The starting design was a 117-residue nanobody that found no well-defined position on its target, a disease resistance protein from Malvaceae (possibly a single domain of it). The structures and binding effects described here, however plausible, were computed rather than measured.

Target sequence: MIGRGGSSVSMEYLKVSNFKELFDSSYNLSSLKFLSLMELTELRVIWNGSIQAVNFQNLTELNVGDSISLRYVFSPTIARNLPRLSVLRIFDCEELEQNIENDQTSSQHHLHPICFPSLAEVSIRDCENLKYLFPVTFAHGGILKLKTISLEKVSKLEQVFEGDEANVSKDEEKVIHLPQLTDLKLSELPNLMIFSPVSYHFVSPSLEDLKVGGCPNITTRFSVDSKQSVHAKTQASQSDDETIVEESAAAQGTTWPAGSDISWRAF

Starting nanobody: QVQLQESGGGLVQPGGSLRLSCAASGSIDNIAKMGWYRQAPGKQRELVAAIKRSGKADYADSVKGRFTISRDNAKNTVYLQMNSLKPEDTAVYYCTALTWDNFREYWGQGTQVTVSS

Predicted structure:
Amino acid sequence: MIGRGGSSVSMEYLKVSNFKELFDSSYNLSSLKFLSLMELTELRVIWNGSIQAVNFQNLTELNVGDSISLRYVFSPTIARNLPRLSVLRIFDCEELEQNIENDQTSSQHHLHPICFPSLAEVSIRDCENLKYLFPVTFAHGGILKLKTISLEKVSKLEQVFEGDEANVSKDEEKVIHLPQLTDLKLSELPNLMIFSPVSYHFVSPSLEDLKVGGCPNITTRFSVDSKQSVHAKTQASQSDDETIVEESAAAQGTTWPAGSDISWRAF
Amino acid sequence: QVQLQESGGGLVQPGGSLRLSCAASGSIDNIAKMGWYRQAPGKQRELVAAIKRSGKADYADSVKGRFTISRDNAKNTVYLQMNSLKPEDTAVYYCTALTWDNFREYWGQGTQVTVSS
Repeated sequence: MIGRGGSSVSMEYLKVSNFKELFDSSYNLSSLKFLSLMELTELRVIWNGSIQAVNFQNLTELNVGDSISLRYVFSPTIARNLPRLSVLRIFDCEELEQNIENDQTSSQHHLHPICFPSLAEVSIRDCENLKYLFPVTFAHGGILKLKTISLEKVSKLEQVFEGDEANVSKDEEKVIHLPQLTDLKLSELPNLMIFSPVSYHFVSPSLEDLKVGGCPNITTRFSVDSKQSVHAKTQASQSDDETIVEESAAAQGTTWPAGSDISWRAF
Repeated sequence: QVQLQESGGGLVQPGGSLRLSCAASGSIDNIAKMGWYRQAPGKQRELVAAIKRSGKADYADSVKGRFTISRDNAKNTVYLQMNSLKPEDTAVYYCTALTWDNFREYWGQGTQVTVSS
């Protein structure tokens, strides 16, 4: 909005001292569809507390790059209110620790769950301090349109879907479908331990391209069943049966050993 | 789509200097960083230097102190000043650009640098 009201603005050239003016101004941002924040080295907060979520109802694409002081992308309030966010790309945000700020308000039992109902692509690269992609609760209704997950060179990433292990012994394993996921790339993630918590079993019936490389510590096992659905599951505790299953799965729908490199295409 | 055109390679004696240039054209507003890789015969391609739009540069250890990368954002051109050249620097040097809107890496055709007496 800097050059003109309501028109495109060169967000890649925005000075940090002026960023608060963009989001605190009286300008109507409700028509904004594409936001690119580039090289904002002093930026610590994109969405301050005075910005109303209604101003971003049409935001479809968010790109954040080279914002080296940013520790999170979304406040919880903003994250709950991005109904059209379809593309999220983050790169070279060296201090980014999590995508959504910890919610420190009172009990959130009365708030809508955080989700991105239209999210189709998430790509994160060279964000050394990011510890997980999203809370696992996103998978229960918030990311049904997700088509692409690409995580590359995120050296401290420990989990893709971060979760609470409460009630694991009470309930059966939850099966979560990612019905539209076609591309999953996990590359150069040396500290990645799990895709999701033990209580969750992810199924991707539409997956076309699975690449896992440089993830030596991952304990999640990927497999392809006879219907070409890709499964991701982390075992709670193990017996020798896991070893035997790995040897017998070579015939077709493959089960890869934990920590192995994977390059698989459905067609 | 981004096109990259390298220039400035050639033959130089040990201890000499060369300056490589790489001009970007096409969809250049989306370029987040540019850089140089090199590949010697029979060896894997390796990063030499990279520079962000901000001007922050990273270098391979083997070239620190001898090579300097710089960027002219108005011309969308990146430069590699190579000083104190050694025979080990002999390689094809490739310009690269990373775009933020699709995280795609674009590569130039390469320029030969040969350091020999």

Residues are numbered sequentially along each chain, not by an antibody scheme, and all changes were made in the binder.

## Mutant 1: K56V

K56V, in CDR2, ranked about level with the starting design and was not kept. It exchanged a long, positive side chain for a short hydrophobic one. Neither design settled into a reliable pose, so contacts could not explain the result.

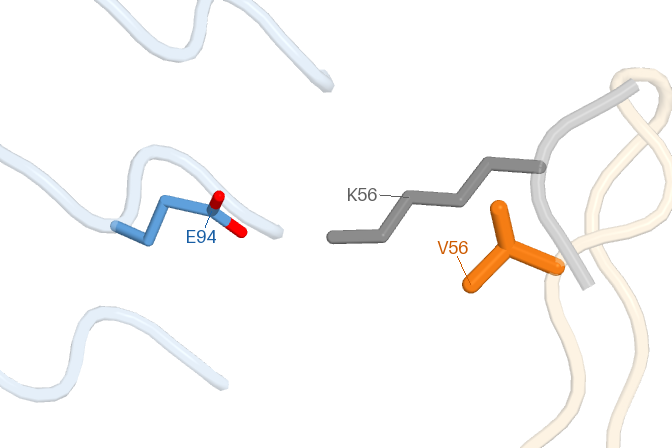
K56V near target E94, with the old side chain in gray, the new one in orange and target residues in blue. Throughout, dashed lines are the polar contacts of just the one model drawn; the text counts only contacts that most of the models share.

## Mutant 2: K52L and F103L

K52L in CDR2 and F103L in CDR3 were together predicted to improve binding, and this mutant became the running best. A defined pose appeared, with L52 resting against target D66 and D92, and L103 against target R89, F91 and S123. The gain could not be assigned to either leucine alone.

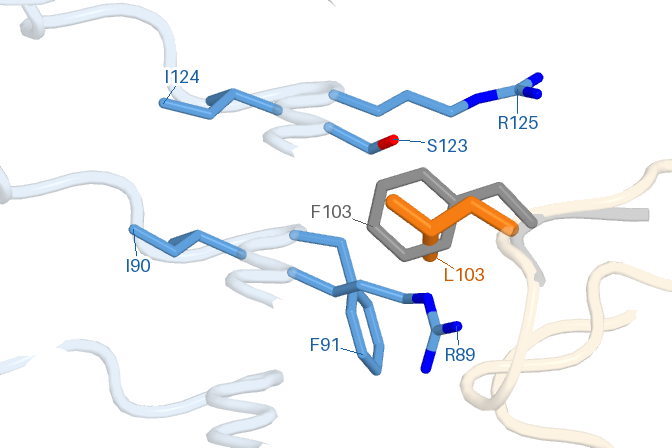
F103L beside target R89, F91, S123 and their neighbours.

## Mutant 3: R53K and L103F

Combining R53K in CDR2 with the reversion L103F ranked lower than the running best. R53 had lain against target E39 in a salt bridge, and L103 against the patch around target F91; afterwards the pose was uncertain. Lysine may have been a poor substitute for arginine's longer reach and broader charged group, but its effect was not separated from that of the reversion.

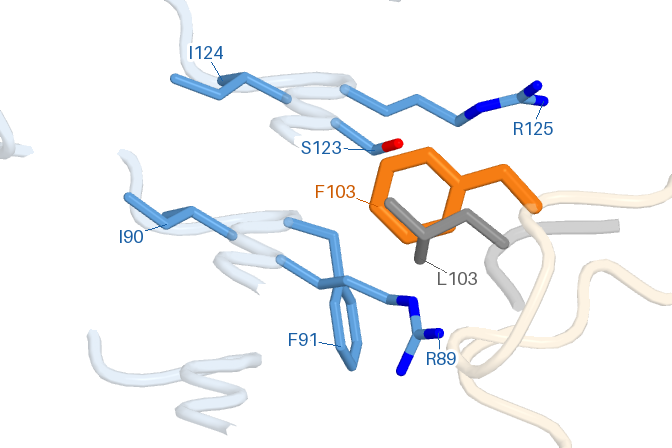
L103F with target R89 to F91 and S123 to R125.

## Mutant 4: L103A and E105H

The CDR3 changes L103A and E105H were predicted to impair binding severely. Alanine was too short to cover the surface that leucine had occupied, and histidine lacked the negative charge behind E105's salt bridge to target R125. Either loss, or both, could explain why the mutant had no dependable pose.

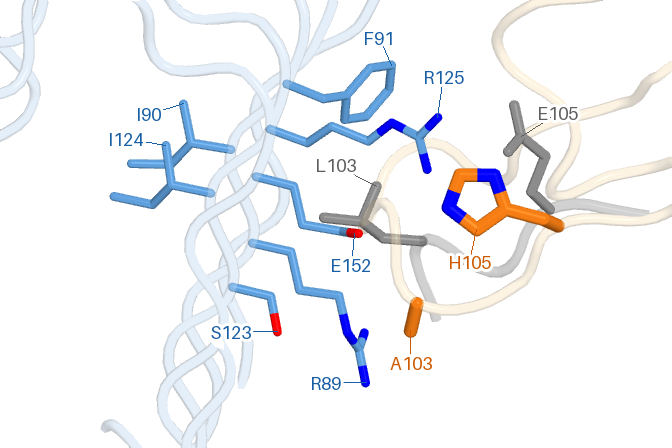
L103A and E105H laid onto the earlier design's pose, near target R89, F91, R125 and E152.

## Mutant 5: W100E

For W100E, in CDR3, the predicted effect was negative. Tryptophan had spread across target S36, M38, N63 and F91, whereas glutamate kept only M38 and F91 and added a salt bridge to target K15.

CDR2 contacts shifted too. Binder R53 lost its hold on target E39 and came close to the like-charged K15, while binder S54 moved its hydrogen bond from target D66 to E39. The new charge pair apparently could not make up for the broad aromatic ring, and W100 stayed.

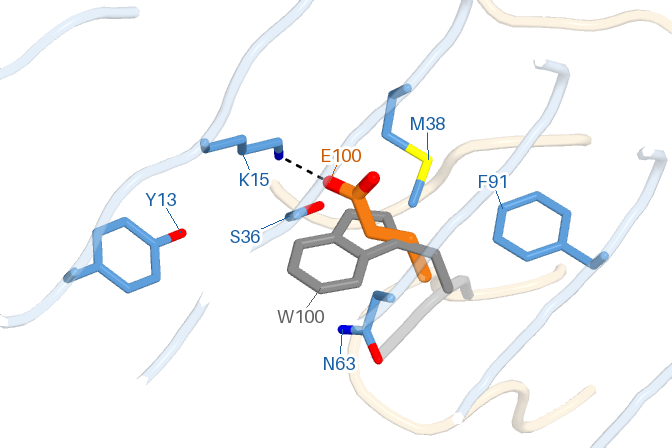
W100E among target Y13, K15, S36, M38, N63 and F91.

## Mutant 6: D58K

D58K, in CDR2, was computed to be favorable and joined the running best. Aspartate had made no lasting target contact, while lysine formed a salt bridge with target E128. A longer, positive side chain probably suited this acidic region, enough to outweigh the lost packing of binder R53 against target E39.

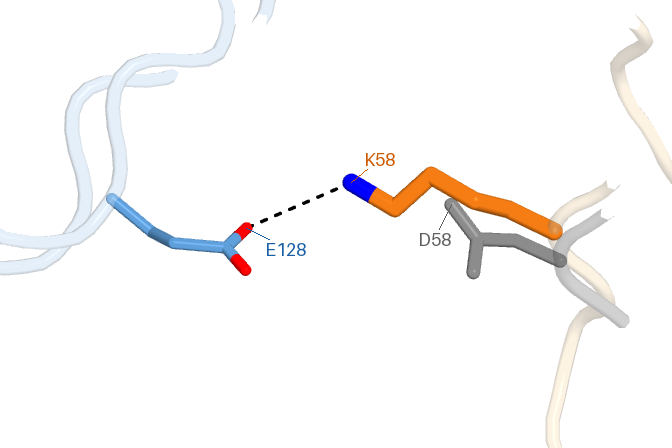
D58K beside target E128.

## Mutant 7: R53Y and W100P

Together, R53Y and W100P were predicted to diminish binding sharply. R53 had by then only grazed target E39, but W100 had covered target Y13, S36, M38, N63 and F91. The mutant could not be placed reliably. Proline, which removed the aromatic ring and constrained the loop backbone, was the likelier cause, although tyrosine may have contributed.

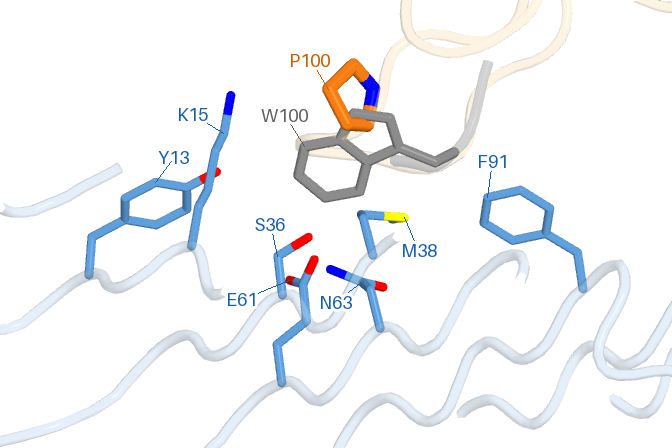
W100P with target Y13, S36, M38, N63, F91 and nearby residues.

## Mutant 8: K56R and L103F

The mutant carrying K56R and L103F ranked higher and became the running best. Arginine preserved lysine's salt bridges to target D66 and E94 and added packing against I68. Phenylalanine kept leucine's contacts with target R89, F91 and S123 and extended to I124 and R125, while binder W100 lost touch with target Y13.

Both larger side chains plausibly filled the interface better, but neither was tested alone. Since L103F had also appeared in the lower-ranked mutant 3, phenylalanine could not be called generally better than leucine.

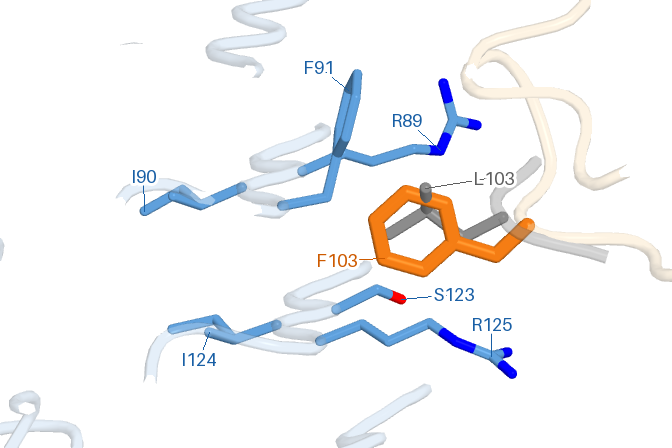
L103F against target R89, F91, S123, I124 and R125.

## Mutant 9: N102A and F103N

N102A with F103N, both in CDR3, was computed to be unfavorable. Position 102 only brushed target R89 before and after. At 103, asparagine made a hydrogen bond to target S123 but gave up the ring's broad packing. That trade seemed the more probable source of the decline.

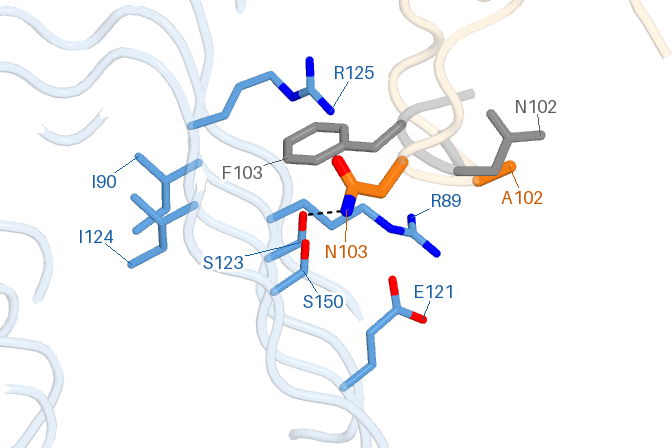
F103N and N102A near target R89, S123, I124 and R125.

## Mutant 10: L52T

L52T left predicted binding essentially unchanged and was not carried forward. Leucine had touched target D66 and D92; threonine contacted only D66, but also hydrogen-bonded to it. Binder K58 lost a salt bridge it had been making to target D92, so gains and losses may have cancelled.

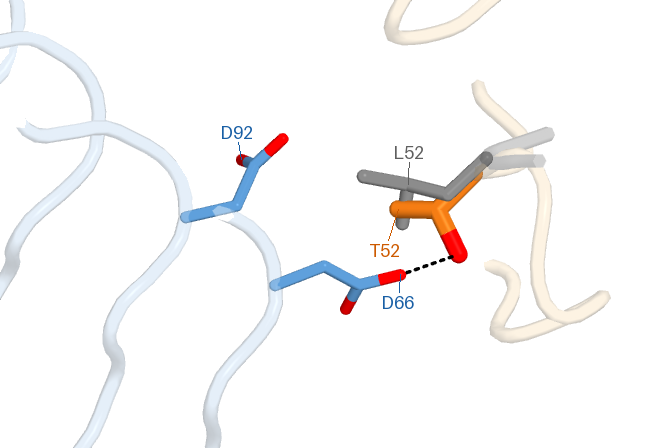
L52T beside target D66 and D92.

## Mutant 11: L52M

The predicted effect of L52M was neutral, and leucine remained. Methionine lay against target D66 and D92 just as leucine had. Taken with threonine, this suggested that position 52 tolerated uncharged side chains of different shapes.

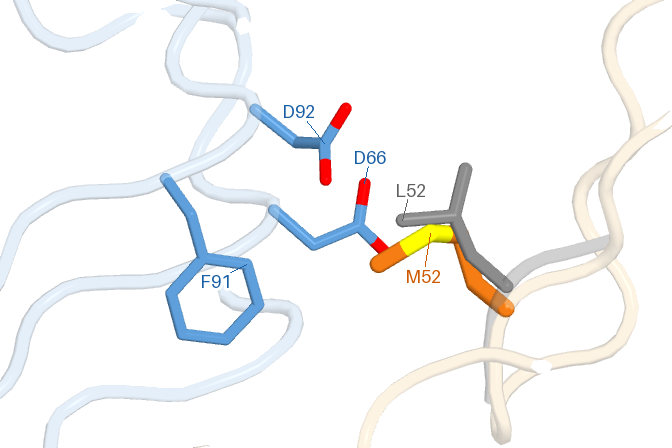
L52M with target D66, F91 and D92.

## Mutant 12: D101N

D101N, in CDR3, ranked alongside the running best without replacing it. Both residues formed a backbone hydrogen bond with target R89, which probably explained why removing the side chain's charge mattered little.

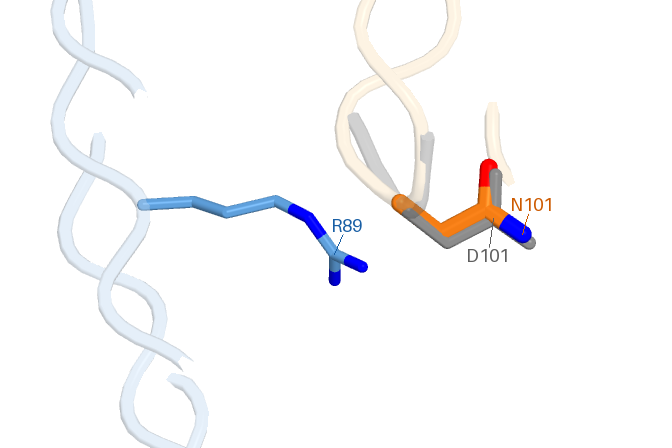
D101N next to target R89.

## Mutant 13: S54T and R56F

The CDR2 changes S54T and R56F had a strongly negative predicted effect. S54 had sat against target E39 and hydrogen-bonded to D66, while R56 had paired with target D66 and E94 and leaned on I68. No convincing pose survived. Phenylalanine could not replace those salt bridges, a likely cause, though threonine's extra methyl group may also have crowded the site.

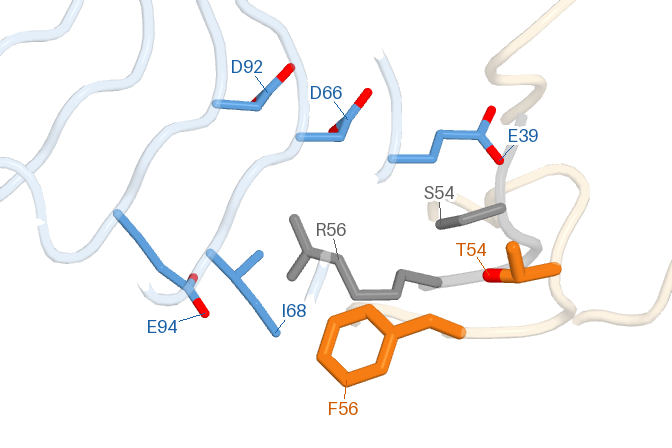
R56F and S54T among target E39, D66, I68, D92 and E94.

## Mutant 14: L98F

L98F, in CDR3, was predicted to boost binding greatly, giving a new running best. Leucine had contacted target R125, and phenylalanine reached both R125 and F91. Binder E105 gained a salt bridge to target K153, while binder K58 lost its bridge to D92. The flat ring probably suited its aromatic and arginine neighbours and may have helped to seat the loop.

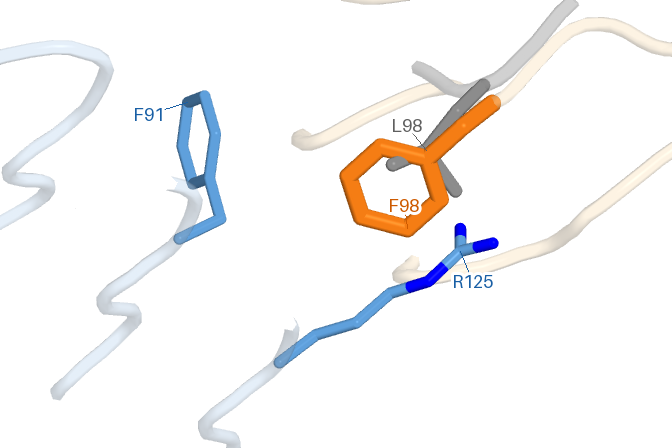
L98F beside target F91 and R125.

## The overall best

Mutant 14 was the best design, ranking far higher than the start and having a confidently modelled interface. It carried K52L, K56R, D58K and L98F, with position 103 back at its original phenylalanine.

Final nanobody: QVQLQESGGGLVQPGGSLRLSCAASGSIDNIAKMGWYRQAPGKQRELVAAILRSGRAKYADSVKGRFTISRDNAKNTVYLQMNSLKPEDTAVYYCTAFTWDNFREYWGQGTQVTVSS

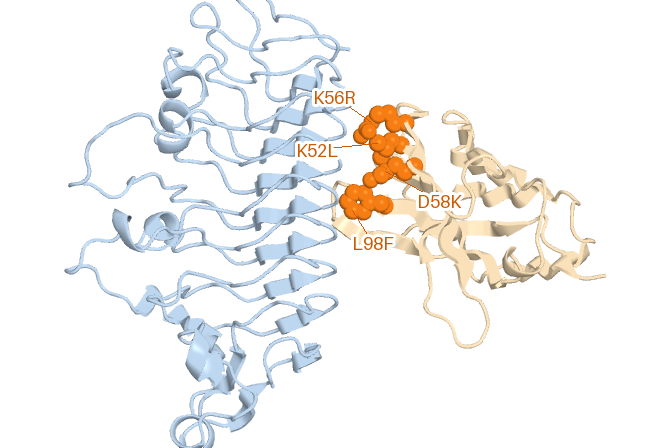
The whole final complex, with the target in pale blue, the binder in pale orange and side chains that differ from the start as orange spheres.

## What this target wants

The predictions favored large aromatic side chains in CDR3 over the target's strands, with binder F98, W100 and F103 all meeting target F91. Single changes supported the rings at 98 and 100; the case for bulk at 103 rested on paired changes.

Around that core, they favored complementary charges. Binder R56 paired with target D66 and E94, K58 with E128, and the untested K33 with D92 and D126. Binder E105 met the target's positive R125 and K153, and the small S54 supplied a hydrogen bond to target D66.

Positions 52 and 101 tolerated the substitutions tried once a pose had formed. The predictions argued against trading broad packing at 100 or 103 for an isolated polar contact. Less certainly, because other changes came with them, they also disfavored proline at 100, alanine at 103, replacing R53, and removing the charge at 56 or 105 in an established interface.